The target is a bacterial HicA family toxin, part of a type II toxin-antitoxin system, and the binder is a nanobody. Residues are numbered sequentially along each chain shown, not by an antibody scheme.

Target sequence: MRRRHQRTLERMRAVPTPADIRWAEIASLLNALGVVLVERAGSRVQLVKGSDSIVVHKPHPSPETRRETVRDILRFIERIEG

Starting nanobody: EVQLQASGGGLVQPGGSLRLSCAASGITISTYTMSWYRQAPGKQREVVATILSNGRIIYQDSVEGRFTISRDMAKNTVYLQMNSLKPEDTAVYFCNARSEKYDGENYWGQGTQVTVSS

Here is the predicted structure of the unmutated complex.
């Protein structure tokens, strides 16, 4: 895993969850983990790996990802890493 | 050079059917996420149907049950079968190919007009 992606993952794991993680950083990490990001209506994105998926709202127009979304994605990452 | 050539649009009455085709060259569609988007006048472009390289399919809610996306690997072509067409389906339809392995290649075809009018 590339150093920038490891930093993003470390930030997502931080307590308390940061409010300033940019969506692009999380999307880059997800792509590196083999997750396909599929557009849905209403600024939704479906994160897909194999048979696992979740739907989240990506931030817009602000680039920062809401804490709740960060936690949801982190749970997804932990599930697909297992 | 990558080209996505969309065709099959036309004028049709409500309840009618059309089949759109997207012939790809310069890429092998089996390794890309392939999508159909549409854009009505004065509206933002929206995703209609998507087929992932592994065959998983995702539809926009308003077209599920009426539209079917499919692929022919031998012809390197993606299709959109549109049944039970409604006036709100009127739009220019675009084919899209997106790389799955990282934030990279994203190719767009020229649009084909679909008009549903009584």
């Amino acid at each position: 895993m590339r150093r920038r992606h490891q930093r993003t993952l470390e930030r997502m794991r931080a307590v308390p969850t940061p409010a300033d993680i940019r969506w692009a950083e999380i999307a880059s990490l997800l792509n590196a983990l083999g997750v396909v990001l599929v557009e849905r209506a209403g600024s939704r994105v479906q994160l897909v790996k194999g048979s696992d998926s979740i739907v989240v709202h990506k931030p817009h127009p602000s680039p920062e990802t809401r804490r709740e979304t960060v936690r949801d994605i982190l749970r997804f990452i932990e599930r697909i890493e297992g | 050079e990558v080209q996505l050539q969309a065709s099959g649009g036309g004028l049709v009455q409500p309840g009618g059917s059309l089949r759109l085709s997207c012939a790809a060259s310069g890429i092998t569609i089996s390794t890309y996420t392939m999508s159909w988007y549409r854009q009505a006048p004065g509206k933002q472009r929206e995703v209609v149907a998507t087929i992932l390289s592994n065959g998983r399919i995702i539809y926009q809610d308003s077209v599920e049950g009426r539209f079917t996306i499919s692929r022919d690997m031998a012809k390197n072509t993606v299709y959109l079968q549109m049944n039970s067409l409604k006036p709100e389906d009127t739009a220019v339809y675009f084919c899209n190919a997106r790389s799955e392995k990282y934030d990279g290649e994203n190719y767009w075809g020229q649009g084909t007009q679909v008009t549903v009018s009584s």

The structures here are computed models, and whether a mutation is said to help or hurt binding is likewise a computed prediction that no experiment has confirmed.

The starting nanobody is the first incumbent, meaning the best design so far, against which each new design is compared. The first mutation is Lys101Gln, in CDR3. In the incumbent, Lys101 only grazes the target's Asn31. The new design ranks level with the incumbent, which stays in place. Gln101 touches Asn31 just as lightly, while the backbones of its neighbors Glu100 and Tyr102 each gain a hydrogen bond to that same asparagine. A side chain with so little contact probably has little to lose when its charge is removed.

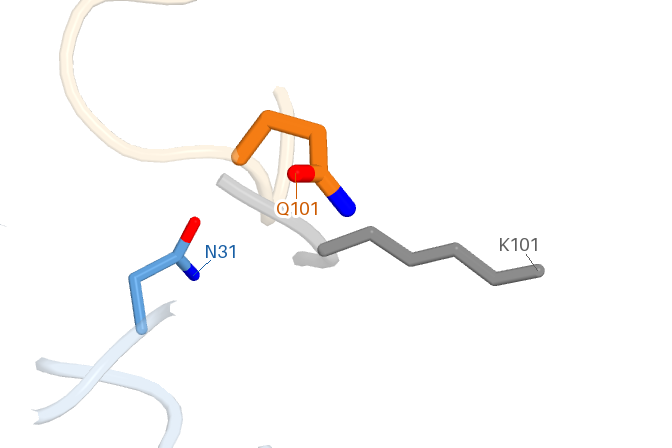
Lys101Gln in CDR3, with the old side chain in gray, the new one in orange and the target's Asn31 in blue. Only one of the repeated predictions is pictured each time, with dashes for its possible hydrogen bonds; the text follows the consensus of the predictions, so the two can differ.

Next to it in CDR3 sits Glu100, whose side chain lies against the target's Val36. The mutation is Glu100Arg, which swaps a negative charge for a positive one on a longer side chain. This design ranks lower, so the incumbent stays. Arg100 still lies against Val36, and its backbone gains a hydrogen bond to Asn31, but the whole binder shifts on the target and the binder's Leu52 loses its own contact with Val36. The longer, oppositely charged side chain may be what disturbs the fit, though the contacts alone don't settle it.

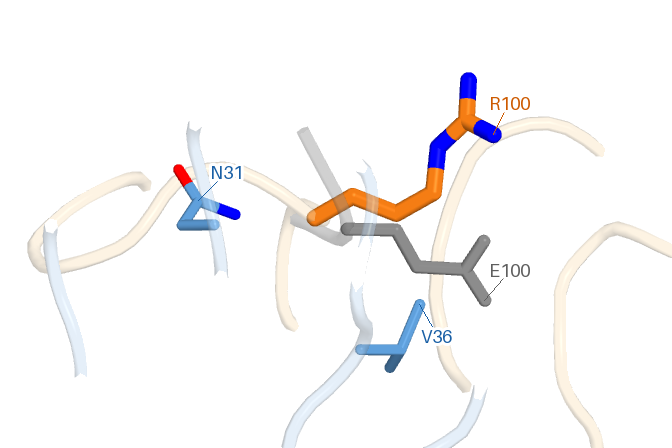
Glu100Arg in CDR3, with the target's Asn31 and Val36.

The third design moves to CDR2, where Ile58 rests on the target's Val38 and Arg40. The mutation is Ile58Phe, from a branched aliphatic side chain to a larger aromatic one. The two designs rank level, and the incumbent is kept. Phe58 stays on Val38 but trades Arg40 for Gln46 and Val48. Elsewhere, the backbones of Tyr59 and Tyr102 gain hydrogen bonds to Arg40 and Asn31 of the target. Both side chains are nonpolar, which probably explains why this patch accepts either.

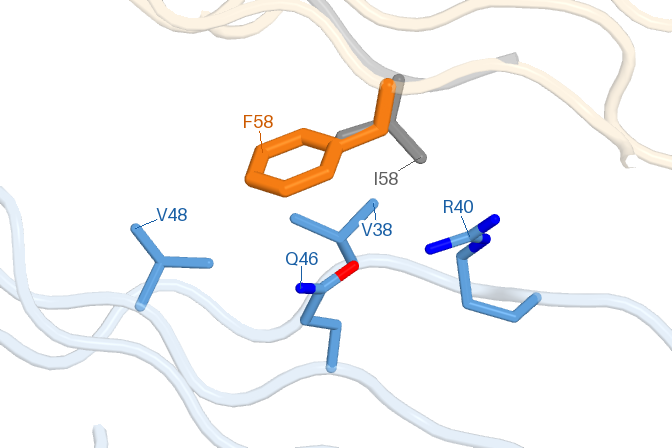
Ile58Phe in CDR2, with the target's Val38, Arg40, Gln46 and Val48.

The same position now receives a different side chain: Ile58Asp, made on the same incumbent. Again the residue being replaced is the one resting on Val38 and Arg40. The result ranks far lower, and the incumbent stands. The prediction no longer settles on a reliable placement of the binder, so there are no new contacts to interpret. A likely reason is that aspartate puts a small, charged group where the binder had been covering nonpolar Val38; the nearby Arg40 evidently doesn't make up for that.

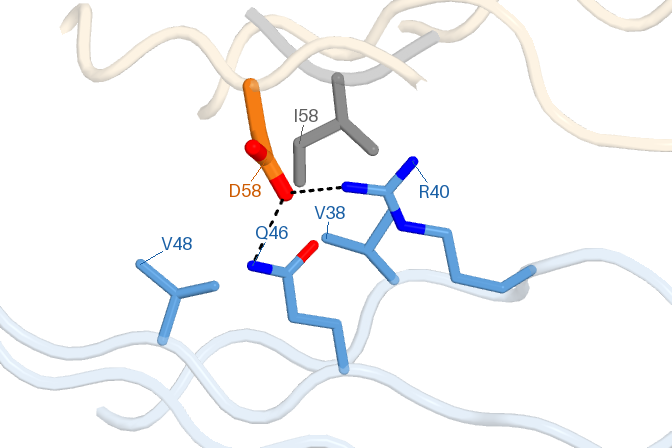
Ile58Asp in CDR2, with the target's Val38, Arg40, Gln46 and Val48.

The next design carries four mutations at once: Thr33Val + Ile57Pro + Glu100Ser + Tyr102Phe. In the incumbent, Thr33 in CDR1 brushes the target's Val36, Ile57 in CDR2 has no steady contact, Glu100 lies against Val36, and Tyr102 in CDR3 brushes Asn31. Together they rank far lower, and the incumbent remains. Once more the binder has no dependable placement. Proline restricts the backbone, so Ile57Pro could be reshaping CDR2, but with four changes made together the blame can't be assigned to any one of them.

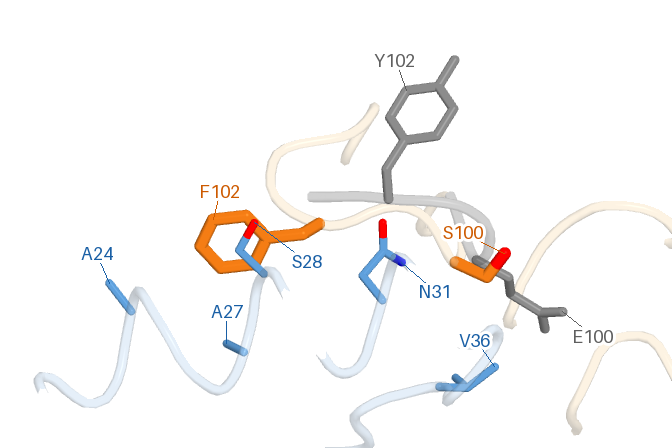
Glu100Ser and Tyr102Phe in CDR3, with the target's Ala24, Ala27, Ser28, Asn31 and Val36.

Another set of four follows: Thr33Val + Ile58Leu + Glu100Ser + Glu105Ala. Thr33, Ile58 and Glu100 have the contacts already described, and Glu105, in CDR3, has no steady contact with the target. This design ranks lower, and the incumbent is unchanged. Its placement is also too uncertain to yield contacts. Ile58Leu is a mild change, one nonpolar side chain for another, but nothing here isolates its effect from that of the other three.

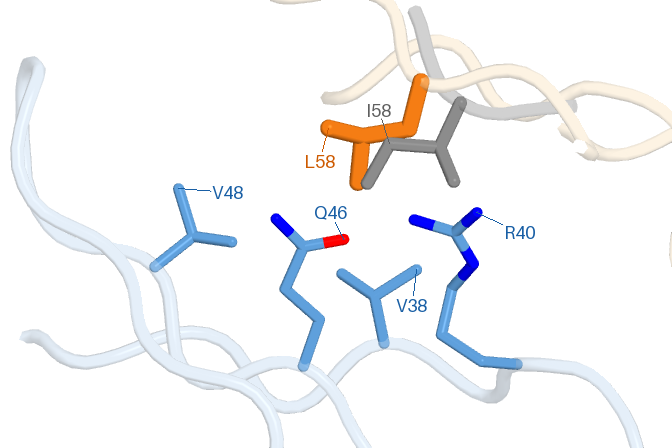
Ile58Leu in CDR2, with the target's Val38, Arg40, Gln46 and Val48.

Attention turns to Arg56 in CDR2, which lies along the target's Val48 and hydrogen-bonds to Ser53. The mutation is Arg56Thr, to a much shorter, uncharged side chain. It ranks level, so the incumbent carries on. Thr56 gives up both contacts and merely brushes Gly50, while Tyr102, over in CDR3, now lies against Ser28 and makes a backbone hydrogen bond to Asn31. The added CDR3 contacts may offset what Arg56 gave up.

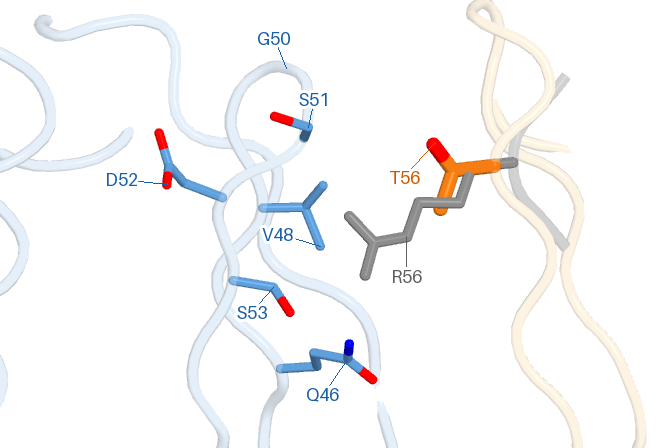
Arg56Thr in CDR2, with the target's Gln46, Val48, Gly50, Ser51, Asp52 and Ser53.

At the same position, the next mutation is Arg56Trp. It replaces the flexible, charged side chain that reaches Val48 and Ser53 with a bulky, rigid aromatic one. The design ranks far lower and is set aside. The prediction finds no placement it can trust, so the contacts cannot explain the drop. The bulk and rigidity of tryptophan are plausible culprits, since the smaller threonine is tolerated here.

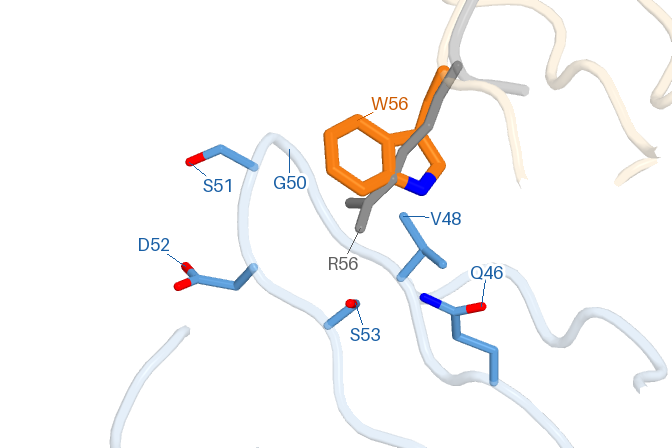
Arg56Trp in CDR2, with the target's Gln46, Val48, Gly50, Ser51, Asp52 and Ser53.

Leu52, also in CDR2, nestles among the target's Val36, Val38 and Val48. The mutation is Leu52Trp, which keeps the position nonpolar but makes it much larger. This one ranks lower, and the incumbent holds. Trp52 keeps Val36 and Val48 but loses Val38, and the binder shifts. Val47 and Ile58 pick up some valine contacts, yet Tyr37 loses its hydrogen bond to Glu39, Val47 leaves Arg40 and Thr50 leaves Val38. Tryptophan is probably too large for the space leucine fills.

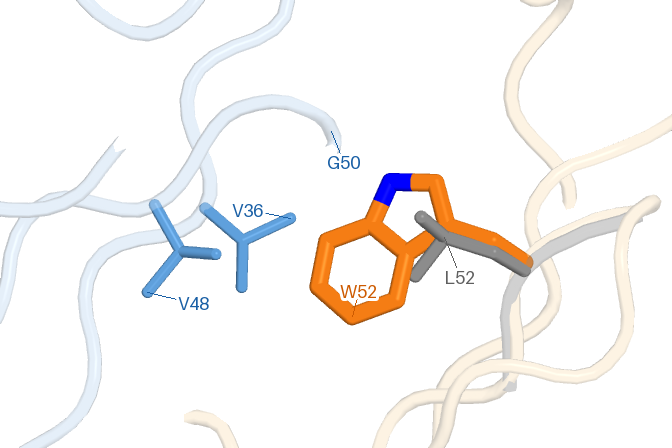
Leu52Trp in CDR2, with the old binder laid onto the new pose and the target's Val36, Val48 and Gly50.

Back at position 56, the mutation is Arg56Gln. As before, the arginine being replaced lies along Val48 and hydrogen-bonds to Ser53; glutamine is shorter and uncharged but still polar. This design ranks higher and becomes the new incumbent. The side chain of Gln56 hydrogen-bonds to the backbone of the target's Gly50. In CDR3, the backbone of Glu100 gains a hydrogen bond to Asn31, and Tyr102 settles against Ala27 and Ser28. Glutamine's polar side chain seems to suit this loop, perhaps because it can make that bond without carrying a charge.

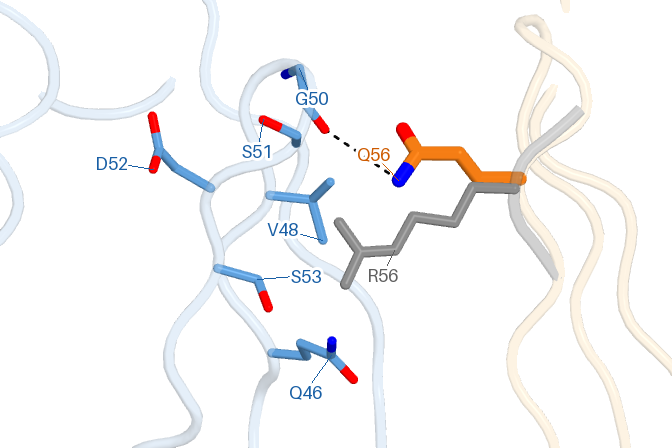
Arg56Gln in CDR2, with the target's Gln46, Val48, Gly50, Ser51, Asp52 and Ser53.

With Gln56 in place, the next mutation is Thr33Leu in CDR1. Thr33 does no more than brush the target's Val36. The change ranks higher, and the incumbent now carries both Gln56 and Leu33. The binder's Leu33 makes light contact with three target residues, Val36, Leu37 and Val38, rather than one. All three are nonpolar, so a larger nonpolar side chain is a natural match for them, even if each contact is slight.

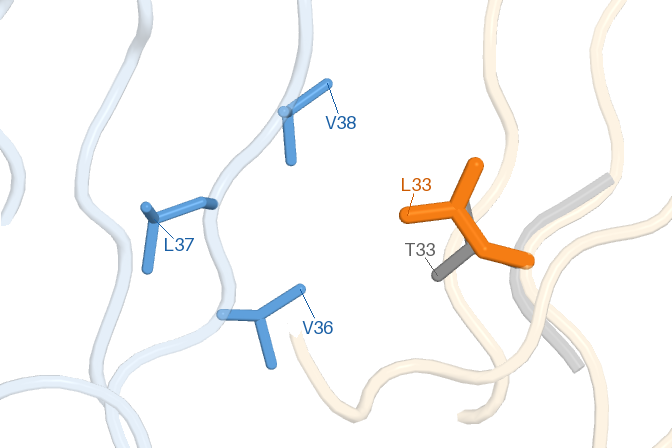
Thr33Leu in CDR1, with the target's Val36, Leu37 and Val38.

Leu52 comes up again, this time as Leu52Ile. It still sits among Val36, Val38 and Val48, and isoleucine is the same size with a different branching. The design ranks level, leaving the incumbent as it was. Ile52 reaches the same three valines, only more lightly. Keeping both size and nonpolar character is probably why so little changes.

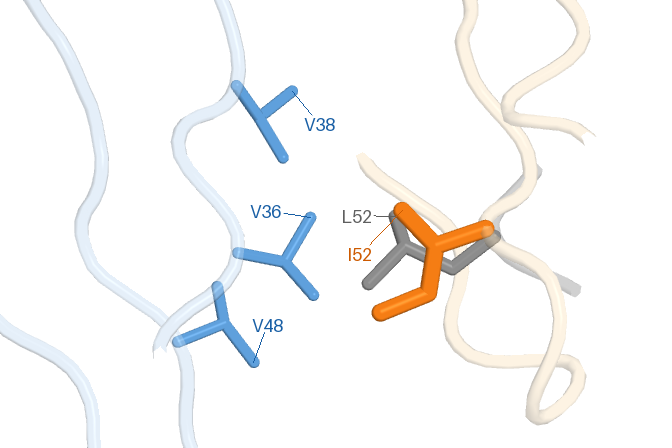
Leu52Ile in CDR2, with the target's Val36, Val38 and Val48.

In the present incumbent, Tyr102 of CDR3 lies against the target's Ala27 and Asn31. The mutation is Tyr102Asn, which replaces a large aromatic ring with a small polar side chain. It ranks far lower, and the incumbent stays. Asn102 has no steady contact at all. Leu52 loses Val36 and the backbone of Glu100 loses its hydrogen bond to Asn31, while a new salt bridge between the binder's Asp61 and the target's Arg44 doesn't compensate. Losing the aromatic ring's contact surface is the likely cause.

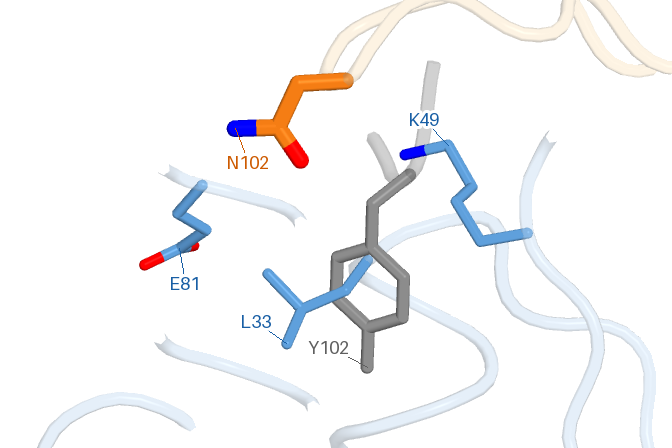
Tyr102Asn in CDR3, with the old binder laid onto the new pose and the target's Leu33, Lys49 and Glu81.

Thr50, at the start of CDR2, lies against the target's Val38. The mutation is Thr50Ser, which removes one methyl group and keeps the hydroxyl. The ranking comes out level, and the incumbent is retained. Ser50 touches Val38 more lightly, and Asp61 gains a salt bridge with the target's Arg44. So small a trim probably costs little.

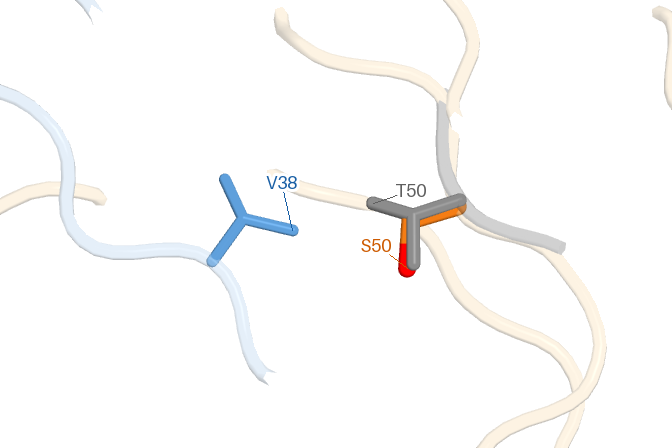
Thr50Ser in CDR2, with the target's Val38.

Four mutations now arrive together: Leu52Ile + Ile58Phe + Lys101Gln + Tyr102Trp. In the incumbent, Leu52 sits among Val36, Val38 and Val48; Ile58 covers Val38, Arg40 and Gln46; Lys101 grazes Asn31; and Tyr102 lies against Ala27 and Asn31. The combination ranks higher and becomes the incumbent. Ile52 keeps only Val36, and Phe58 covers Val38, Gln46 and Val48. Gln101 now lies firmly on Asn31, and Trp102 spreads over Ala24, Ala27, Ser28 and Asn31, with a backbone hydrogen bond to Asn31. Asp61 loses its salt bridge with Arg40. The broader aromatic contact may contribute, but the gain belongs to the set; the first three mutations each ranked level when made alone on earlier incumbents.

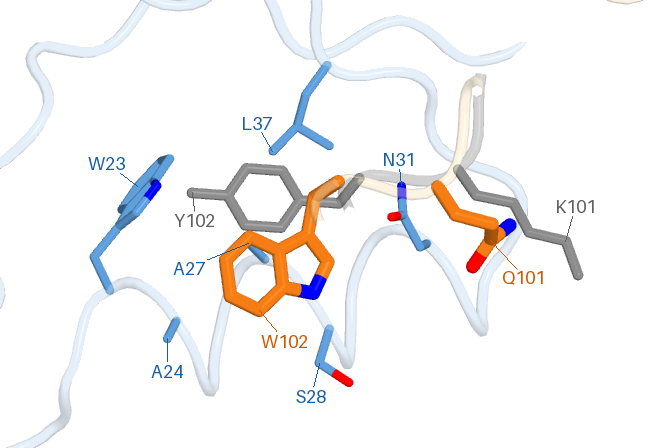
Tyr102Trp and Lys101Gln in CDR3, with the target's Trp23, Ala24, Ala27, Ser28, Asn31 and Leu37.

The next mutation, Trp102Tyr, restores the original residue at one of those four positions. Trp102 has the wide set of helix contacts just described. The design ranks level, and the incumbent keeps its tryptophan. Tyr102 lies against Trp23, Ala24 and Ala27 and retains the backbone hydrogen bond to Asn31, but no longer covers Ser28. Both residues are large and aromatic, which may be what matters most here. It also suggests that Tyr102Trp alone doesn't account for the previous gain.

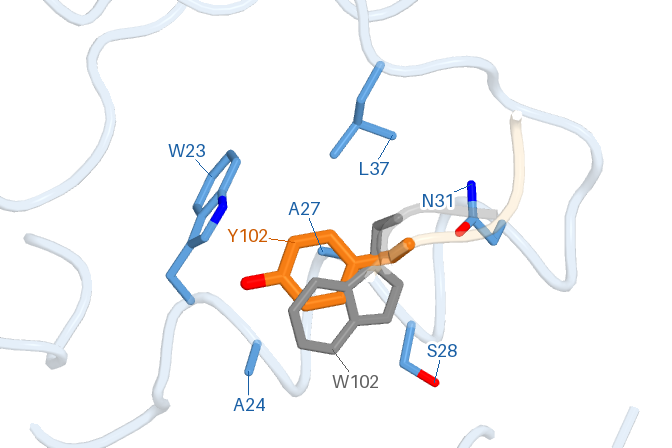
Trp102Tyr in CDR3, with the target's Trp23, Ala24, Ala27, Ser28, Asn31 and Leu37.

Glu100 returns with the mutation Glu100Ile. In this incumbent, Glu100 lies against Val36 and its backbone hydrogen-bonds to Asn31. The two rank level, so the incumbent is not replaced. Ile100 keeps the backbone bond but not the contact with Val36, which the binder's Leu33 takes up instead. Trp102 moves onto Trp23 and Leu37, leaving Ala24 and Ser28, and the side chain of Arg98 loses its hydrogen bond to the backbone of Leu37. Gains and losses seem to balance, and the negative charge looks dispensable.

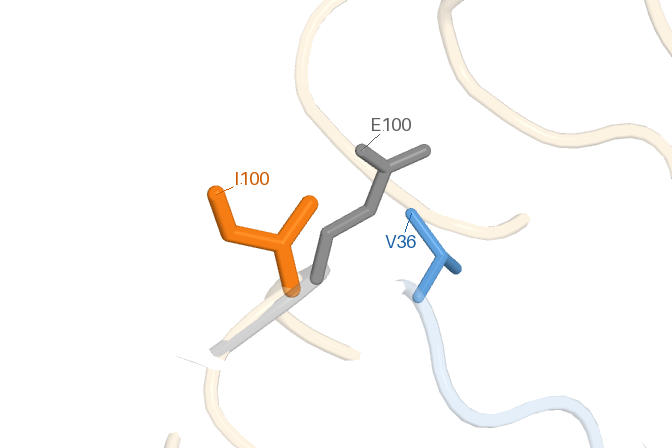
Glu100Ile in CDR3, with the target's Val36.

The best design overall is therefore the one that combines Arg56Gln, Thr33Leu and the set Leu52Ile + Ile58Phe + Lys101Gln + Tyr102Trp. It ranks far higher than the starting nanobody, and its modelled interface is confident.

Best design: EVQLQASGGGLVQPGGSLRLSCAASGITISTYLMSWYRQAPGKQREVVATIISNGQIFYQDSVEGRFTISRDMAKNTVYLQMNSLKPEDTAVYFCNARSEQWDGENYWGQGTQVTVSS

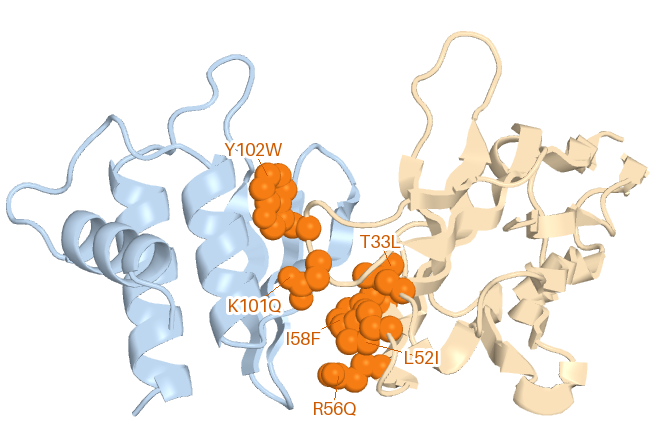
The whole complex of the best design, with the target in pale blue, the binder in pale orange and the side chains that differ from the start as orange spheres.

What the predictions favor for this target is a nonpolar center with polar contacts around it. CDR2 covers the strand residues Val36, Val38 and Val48. There, position 52 favors a mid-sized aliphatic side chain, leucine or isoleucine, and tryptophan is best avoided. Position 58 accepts isoleucine or phenylalanine but not aspartate; leucine was seen only in a losing combination, so it remains an open question. Position 50 tolerates threonine or serine. In CDR1, leucine at position 33 is favored over threonine, beside the same strand.

At position 56, near the target's Gly50 loop, the predictions favor glutamine, tolerate arginine or threonine, and disfavor tryptophan. In CDR3, position 102 calls for a large aromatic side chain against the helix residues around Ala27 and Asn31: tyrosine and tryptophan rank level, while asparagine ranks far lower. Position 101 tolerates lysine or glutamine. Position 100 accepts glutamate or isoleucine, with arginine disfavored, and its backbone hydrogen bond to Asn31 survives the change to isoleucine. Serine at position 100, valine at 33 and proline at 57 appeared only in losing combinations, so the predictions give reason for caution there, not a verdict.